The surface that this antibody Fv covered on RelE, the mRNA-degrading endonuclease of a RelBE toxin-antitoxin system from Actinomycetota, spanned loops, strands and parts of two helices. It was rich in arginine, with nonpolar patches among the charges. All binding outcomes here were predicted from modeled complexes of antibody and target, rather than measured.

The target had this sequence: MTEGEPYELVLTPPATRALRDKLPEPVAVAVIEFLTTALIGNPQRVGKALRDDLAGIWSARRGTYRVLYRINEAQREVVVLRIEHRRDVYRPF

The antibody began as follows: VH: EVQLVQSGAEVKKPGSSVKVSCKASGYTFTDDVIHWVRQAPGQGLEWIGEIDFLYGGTNYNQKFKDRATLTVDKSTSTAYMELSSLRSEDTAVYYCAREGEDYNLYTFLDIWGQGTLVTVSS VL: DIQMTQSPSSVSASVGDRVTITCKASQGISKALAWYQQKPGKSPKLLIYAGNNLYSGVPSRFSDSGSGTDFTLTISSLQPEDFATYFCQQGYSDPWTFGGGTKVEIK

Modelled complex:
């Protein structure tokens, strides 16, 4: 049962580049499906709020990949910041 | 109540293969990463590799890359590790373990299977 | 590969003692270190991860300190159920590697 309207999805340039150029095609297709369904439906349920140096960012787990995003409640949008293999997520923003 | 349940002990001859299973109990694998780690008698722990349940992506310790094969069966929530061309030094307890992740994205092994003893004897 | 050097290899101590185990990484691993306890015939169990984060159900007498290359597991007051072998493990880069272990024996 959905408790509200789905969020609007916003992709940053790094996220768009990852989907277009960096992820294996089957992974990119599956991630797009996740972004456009589960993520915008309930971004607080499908991911976790990060802490410390990453406070204000959320992470959703898709196998060995992580979708990093912000939730803008005022605009009711999910802003996807990065989509990366988990070994690469230690990079600073 | 969340557990990883592994297949039973095996006795194998040199040159053969073994396939160890690791099944989720108390929940269903969907996007987990499962690691395989072994421990020879009286020895430390050695990482074999990992497999993601969602996409089937693998990553191997280079030491095992030519002999180890990690697979998953989503329909049964089961991960498998196959080790071929067995030698006596492959005698060990083989563990599966689930990757946990903290709120700073550091990873670790939070749930371990009970272990599967594989004995390779001539 | 990142080598994890753990010391001592064994320690014998009495109930109530403070026990300190060290783990050194051959290169910086930030806070990507975990500690495991393994009792004879059992699988390892996670104690501490990513700095001083106690896993669920782990008693507060266990603590971790360190970052980068040098890490210390401390048991502030050793209990009879704490005799076991302890392993550190780095999860910073592949392959994941473990320390050689420290066997804690209770007199």
């Amino acid at each position: 049962m959905t408790e509200g309207e789905p969020y609007e999805l916003v992709l940053t340039p790094p996220a768009t580049r990852a989907l277009r150029d960096k992820l294996p095609e089957p992974v990119a297709v599956a991630v797009i499906e996740f972004l456009t369904t589960a993520l915008i439906g309930n971004p607080q349920r499908v991911g976790k709020a990060l802490r410390d140096d990453l406070a204000g960012i959320w992470s959703a787990r898709r196998g060995t990949y992580r979708v990093l995003y912000r939730i803008n409640e005022a605009q009711r949008e999910v802003v996807v910041l990065r989509i990366e293999h988990r070994r690469d997520v230690y990079r600073p923003f | 109540e969340v557990q990883l349940v592994q297949s039973g002990a095996e006795v194998k001859k040199p040159g053969s293969s073994v396939k160890v299973s690791c099944k989720a109990s108390g929940y269903t694998f969907t996007d987990d990463v499962i690691h395989w780690v072994r421990q020879a008698p009286g020895q430390g722990l050695e990482w074999i590799g990992e497999i993601d349940f969602l996409y089937g992506g693998t990553n191997y310790n280079q030491k095992f890359k030519d002999r180890a094969t990690l697979t998953v069966d989503k329909s049964t929530s089961t991960a498998y590790m196959e080790l071929s061309s067995l030698r006596s030094e492959d005698t060990a307890v083989y563990y599966c373990a689930r990757e946990g992740e903290d709120y700073n994205l550091y990873t670790f092994l939070d749930i371990w299977g009970q272990g599967t003893l594989v004995t390779v004897s001539s | 590969d990142i080598q994890m050097t753990q010391s001592p290899s064994s320690v014998s101590a009495s109930v109530g003692d403070r026990v300190t185990i060290t783990c050194k990484a051959s290169q910086g691993i930030s806070k990507a270190l975990a500690w495991y306890q393994q009792k004879p015939g059992k699988s390892p169990k996670l104690l501490i991860y990513a700095g001083n984060n106690l896993y669920s159900g782990v008693p507060s007498r266990f603590s971790d300190s360190g970052s980068g290359t040098d890490f210390t597991l401390t048991i502030s007051s050793l209990q009879p159920e704490d005799f076991a072998t302890y392993f550190c493990q780095q999860g910073y880069s592949d392959p994941w590697t473990f320390g050689g272990g420290t066997k804690v024996e209770i007199k």

Residues were numbered sequentially along each chain, without an antibody numbering scheme. Each mutant was made from the best design so far, the template, and compared with it.

The first mutant, heavy D52E/L105A, ranked worse than the starting design. Heavy D52 in CDR-H2 had rested against target G63 and T64, and heavy L105 in CDR-H3 against target L50, L54 and V89. Alanine probably left that nonpolar patch poorly covered, but the mutant could not be placed reliably, and either substitution might have been responsible.

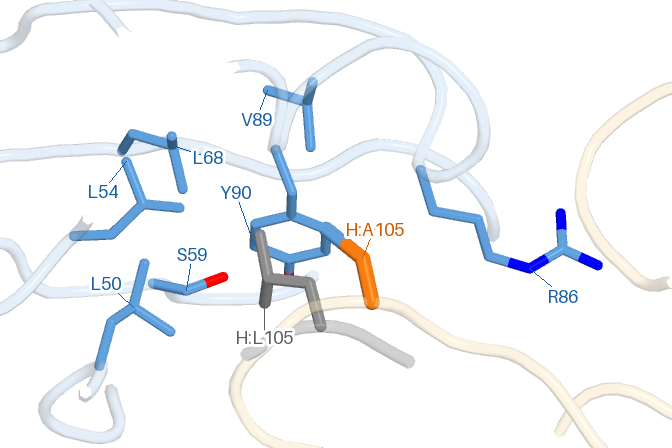
Heavy L105A near target L50, L54 and V89, with the old side chain gray, the new one orange and target residues blue. The close-ups each come from a single predicted structure, whose polar contacts are dashed; the text goes by what most predictions agree on, which may be fewer bonds.

Heavy Y106V, in CDR-H3, ranked about level with the template. The tyrosine had lain against target Y90, which valine only grazed, while heavy D52 gained a hydrogen bond to the backbone of target T64. The aromatic contact seemed dispensable or easily offset, and the template stayed unchanged.

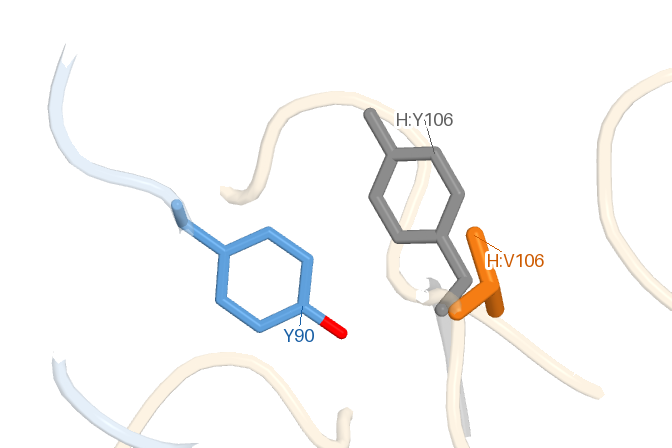
Heavy Y106V beside target Y90.

Heavy E101R reversed a charge in the same loop and was predicted to diminish binding sharply. The glutamate had formed salt bridges with target K48 and R66, plus a backbone hydrogen bond to K48. No dependable pose emerged with arginine, which those positive neighbors would presumably repel.

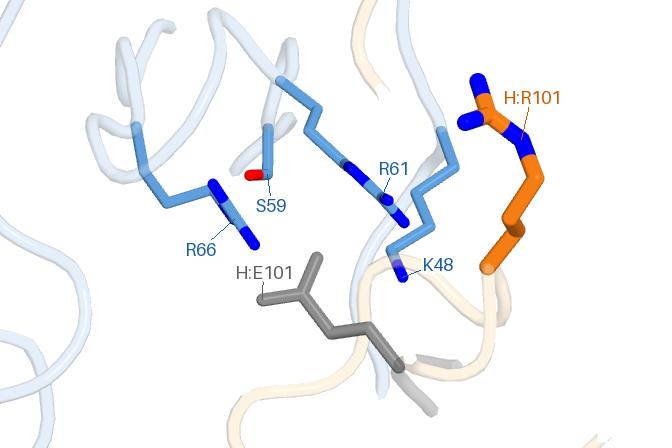
Heavy E101R laid onto the earlier design's pose, near target K48, R61 and R66.

Heavy V33I, in CDR-H1, scored above the template. Valine had touched target T64; isoleucine kept that contact and also reached target R86, while heavy Y55 settled against target G63. The extra carbon apparently filled spare room at the interface. This mutant became the template.

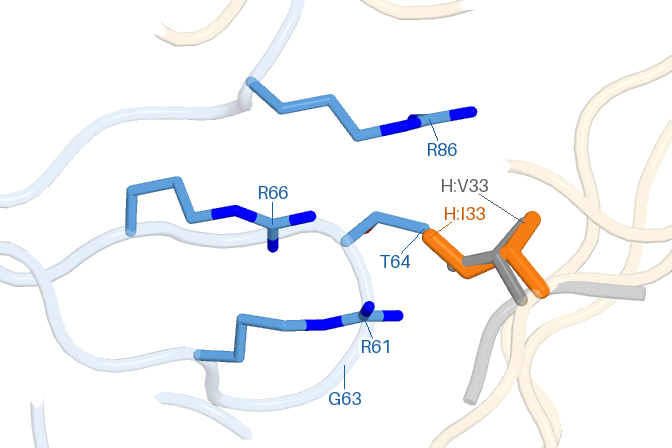
Heavy V33I with target G63, T64 and R86.

Heavy L54A/Y103A with light S93T ranked far lower. Heavy L54 had leaned on target R62 and G63. Heavy Y103 had lain along target K48 and R51, its backbone hydrogen-bonded to that of R51, whereas light S93 had no steady contact. Trimming two large side chains was a plausible cause, though no trustworthy pose was available to show it.

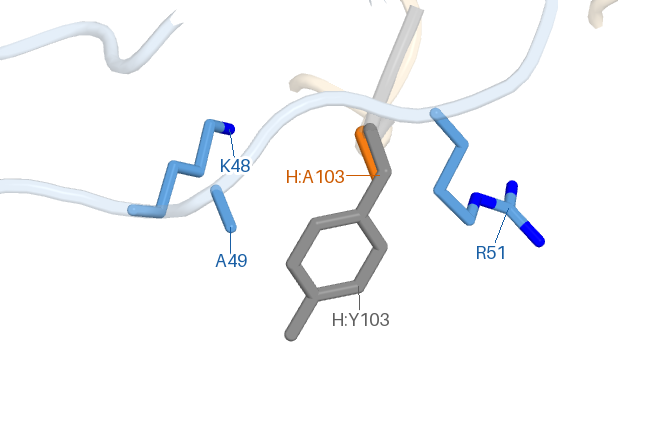
Heavy Y103A next to target K48, A49 and R51.

Heavy Y55F with light G51A left the ranking essentially unchanged. Without its hydroxyl, heavy residue 55 lost a hydrogen bond to target R62, but the ring stayed against target A30, R62 and G63 and added V27 and Y65. Heavy D31 gained a salt bridge to target R61, and light residue 51 made no lasting contact in either form. Gains and losses may have canceled, and the pair was not kept.

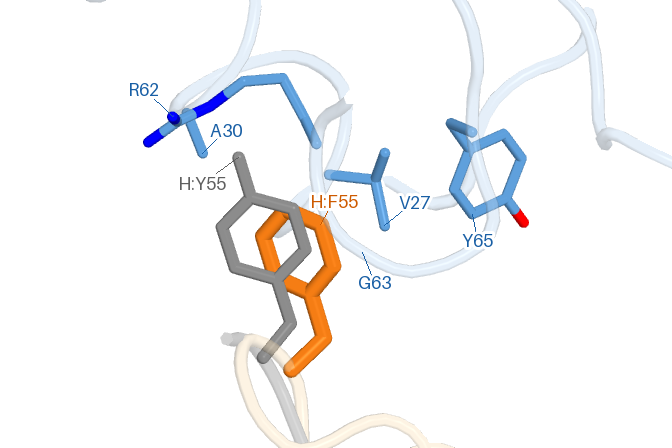
Heavy Y55F among target V27, A30, R62 and Y65.

Heavy L54W with light D94Q scored far below the template. Heavy L54 had sat on target R62 and G63, and light D94 in CDR-L3 had formed a salt bridge with target R87. Tryptophan's bulk or the missing charge could have hurt, but the mutant's placement was too uncertain to tell.

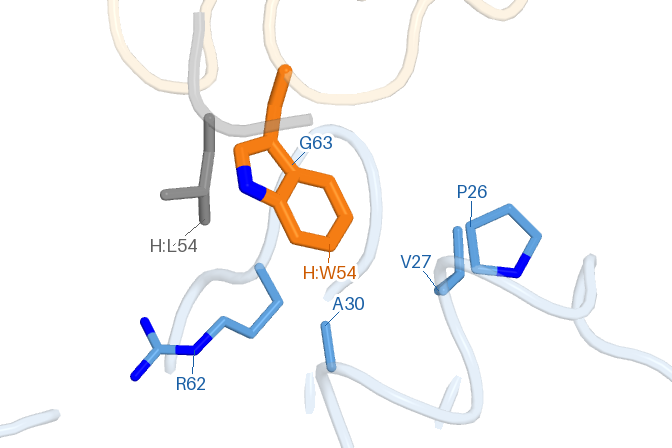
Heavy L54W near target V27, R62 and G63.

Heavy Y55F/G57L with light S30L was predicted to boost binding. Heavy F55 again gave up the hydrogen bond to target R62, and extended its packing to target P26 and V27. Neither of the other positions had made steady contact before; now heavy L57 brushed target P24, V27 and Y65, and light L30 in CDR-L1 rested on target Y90. Broader nonpolar coverage likely helped, though no substitution could be credited alone. All three entered the template.

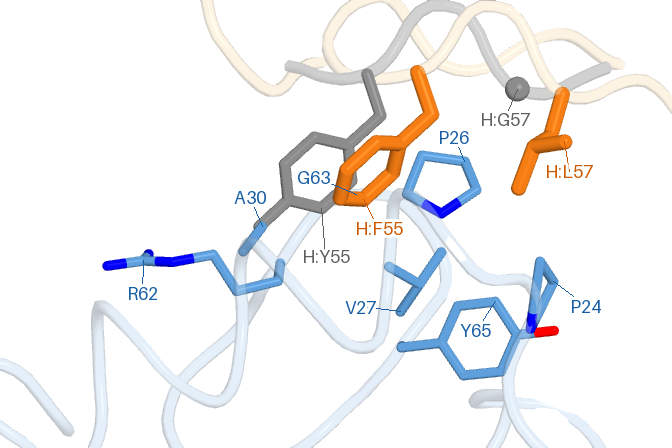
Heavy Y55F/G57L with target P24, P26, V27, A30 and Y65.

Heavy I33V/D52L ranked much worse. Heavy I33 had contacted target G63, T64 and R86, and heavy D52 had sat on the same G63 and T64, hydrogen-bonding to the threonine. The mutant had no convincing pose. Shortening one side chain while making its neighbor nonpolar may have undermined the fit to this target loop.

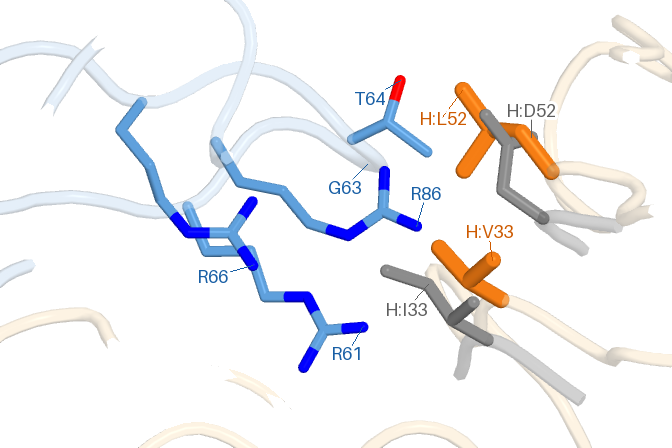
Heavy I33V/D52L around target G63, T64 and R86.

With heavy F55D, predicted binding diminished steeply. The ring had covered target P26, V27 and A30 on a helix, along with R62 and G63. The mutant could not be positioned with confidence, but a small, charged side chain seemed a poor match for a largely nonpolar patch that had accommodated both tyrosine and phenylalanine.

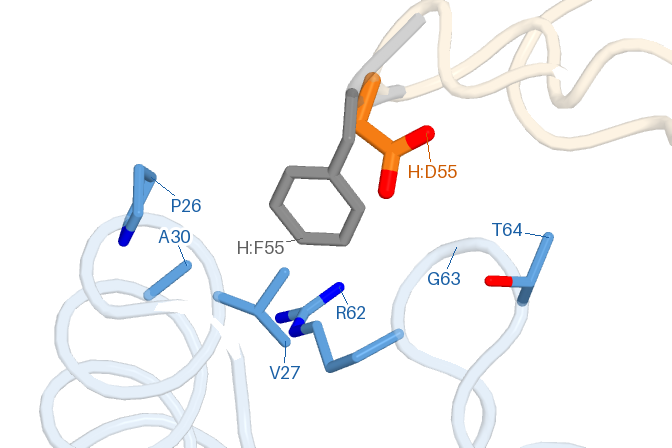
Heavy F55D near target P26, V27, A30 and R62.

Heavy L105Q scored far below the template. Leucine had nestled among target L50, L54 and V89. Glutamine still reached target L50 and V89 and hydrogen-bonded to S59, but lost L54. Nearby, the heavy E101 salt bridge to target K48 disappeared, as did backbone hydrogen bonds from heavy D102 to target K48 and heavy Y103 to target R51. The new bond apparently could not repay the cost of burying a polar group and unsettling CDR-H3.

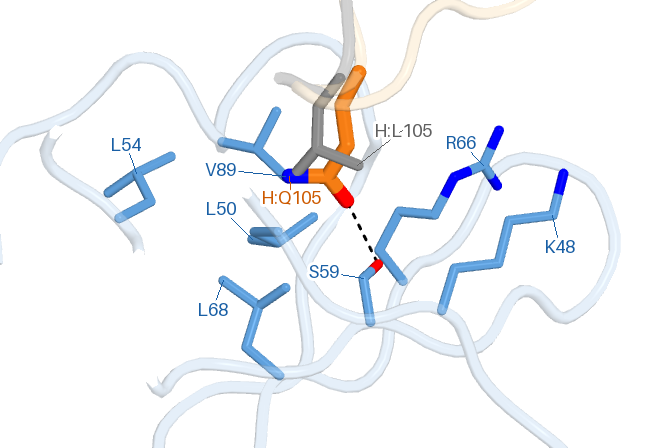
Heavy L105Q among target L50, L54, S59 and V89.

Heavy I33S ranked lower. Serine offered a hydrogen bond to target R86 in place of isoleucine's packing against target G63, T64 and R86. Filling this space seemed to matter more than adding a polar contact.

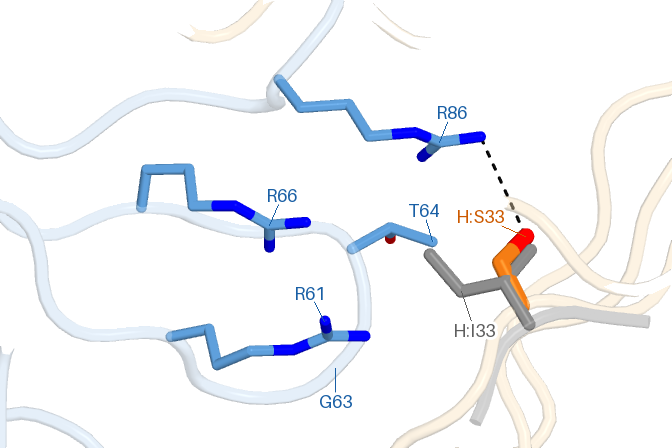
Heavy I33S beside target G63, T64 and R86.

Heavy E50M, in CDR-H2, scored roughly the same as the template and was not adopted. Glutamate's salt bridges to target R86 and R87 gave way to methionine packing against target T64, and heavy E99 gained a salt bridge to target R66. These gains may have compensated, even though some packing was lost elsewhere.

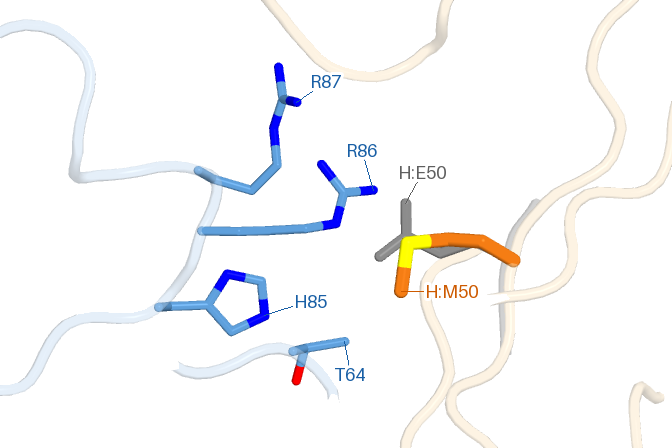
Heavy E50M with target T64, R86 and R87.

Heavy I33V/T107S with light P95A was predicted to diminish binding. Valine kept target T64 but no longer reached G63 or R86, and heavy F55 slipped off target P26 and G63. Heavy residue 107 only skimmed the target before and after, and light residue 95 had no steady contact. The result agreed with the earlier preference for isoleucine, although the other substitutions could have contributed.

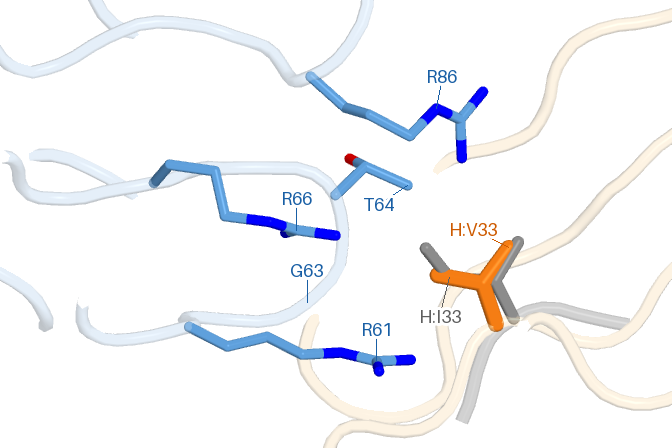
Heavy I33V near target G63, T64 and R86.

Heavy D52P/L54F ranked worse. Proline still touched target T64 but lacked aspartate's hydrogen bond to it and its contact with G63. Phenylalanine held no steady contact where leucine had met target R62 and G63. Together they probably loosened the fit of CDR-H2.

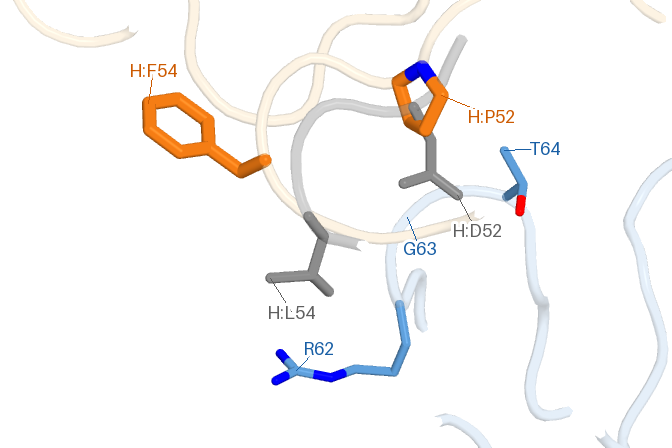
Heavy D52P/L54F alongside target R62, G63 and T64.

Light G91S/P95S, both in CDR-L3, ranked higher. Light G91 had only grazed target R87 and Y90, whereas light S91 hydrogen-bonded to R87 through its backbone. Light residue 95 still made no stable contact, so a change in loop shape or flexibility, from either substitution, was a reasonable explanation. Both joined the template.

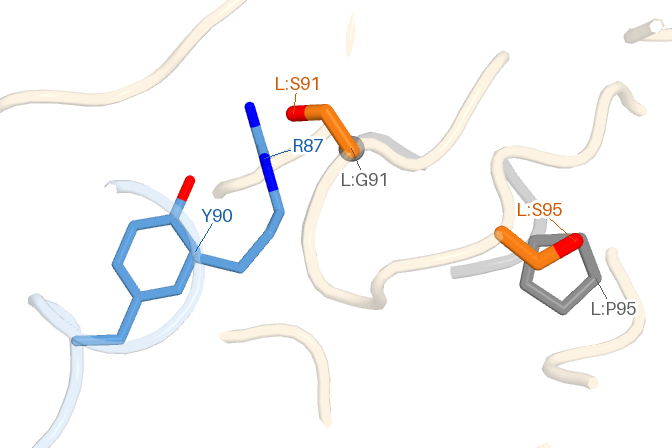
Light G91S/P95S with target R87 and Y90.

Heavy I33V/L54I ranked far worse. Valine touched target G63 and T64 but lost R86, and heavy I54 kept target R62 but lost G63. The heavy D31 salt bridge to target R61 and the heavy D52 hydrogen bond to target T64 also vanished. Since both substitutions preserved nonpolar character, precise shape appeared to matter here.

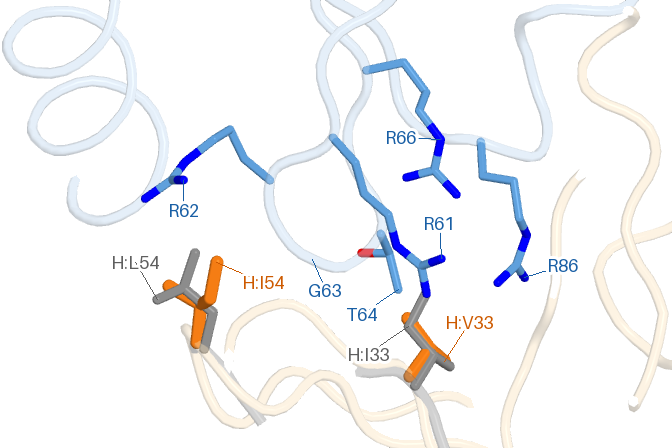
Heavy I33V/L54I near target R62, G63, T64 and R86.

Heavy D102K, in CDR-H3, was predicted to diminish binding greatly. Aspartate had made a backbone hydrogen bond to target K48; lysine made no steady contact, and heavy Y103 lost its backbone pairing with target R51. A positive charge close to these basic residues may have pushed the loop out of position.

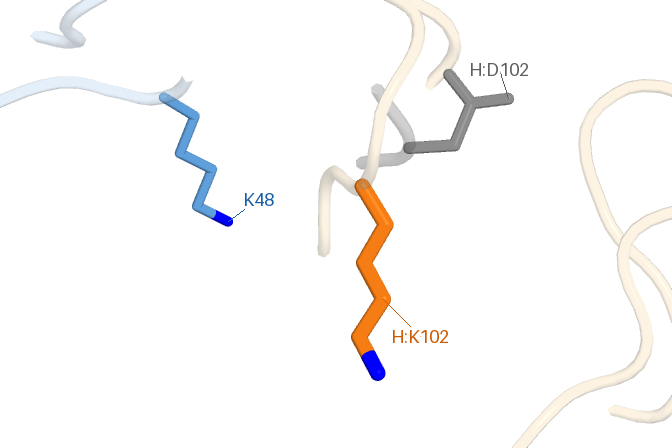
Heavy D102K beside target K48.

The best design overall carried heavy V33I/Y55F/G57L and light S30L/G91S/P95S. It ranked far better than the start, and its interface was modeled with confidence.

Its sequence was: VH: EVQLVQSGAEVKKPGSSVKVSCKASGYTFTDDIIHWVRQAPGQGLEWIGEIDFLFGLTNYNQKFKDRATLTVDKSTSTAYMELSSLRSEDTAVYYCAREGEDYNLYTFLDIWGQGTLVTVSS VL: DIQMTQSPSSVSASVGDRVTITCKASQGILKALAWYQQKPGKSPKLLIYAGNNLYSGVPSRFSDSGSGTDFTLTISSLQPEDFATYFCQQSYSDSWTFGGGTKVEIK

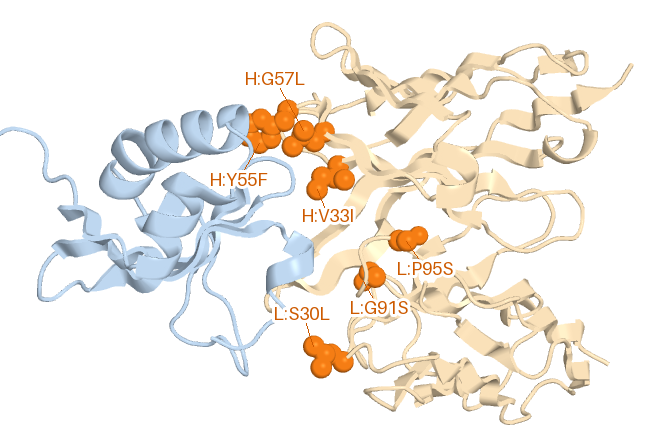
The whole final complex, with the target pale blue, the antibody pale orange and side chains that differ from the start as orange spheres.

Taken together, the predictions favored an acidic binder with closely fitted nonpolar side chains. In CDR-H3, that meant heavy E101 facing target K48 and R66, heavy D102 and Y103 holding backbone bonds to target K48 and R51, and heavy L105 covering target L50, L54 and V89. Around the target stretch from R62 to T64, they favored isoleucine at heavy 33, also reaching target R86, and an aromatic ring at heavy 55, extending to target V27 and A30. Heavy D52 and L54 seemed worth keeping, although neither was changed alone. Leucines at heavy 57 and light 30, and serines at light 91 and 95, were favored within their combinations, which brought light-chain contacts to target Y90 and R87.

Heavy 50 and 106 each tolerated the replacement tried. What the predictions argued against was positive charge at heavy 101 or 102, polar side chains at heavy 33, 55 or 105, and shortening the isoleucine at heavy 33.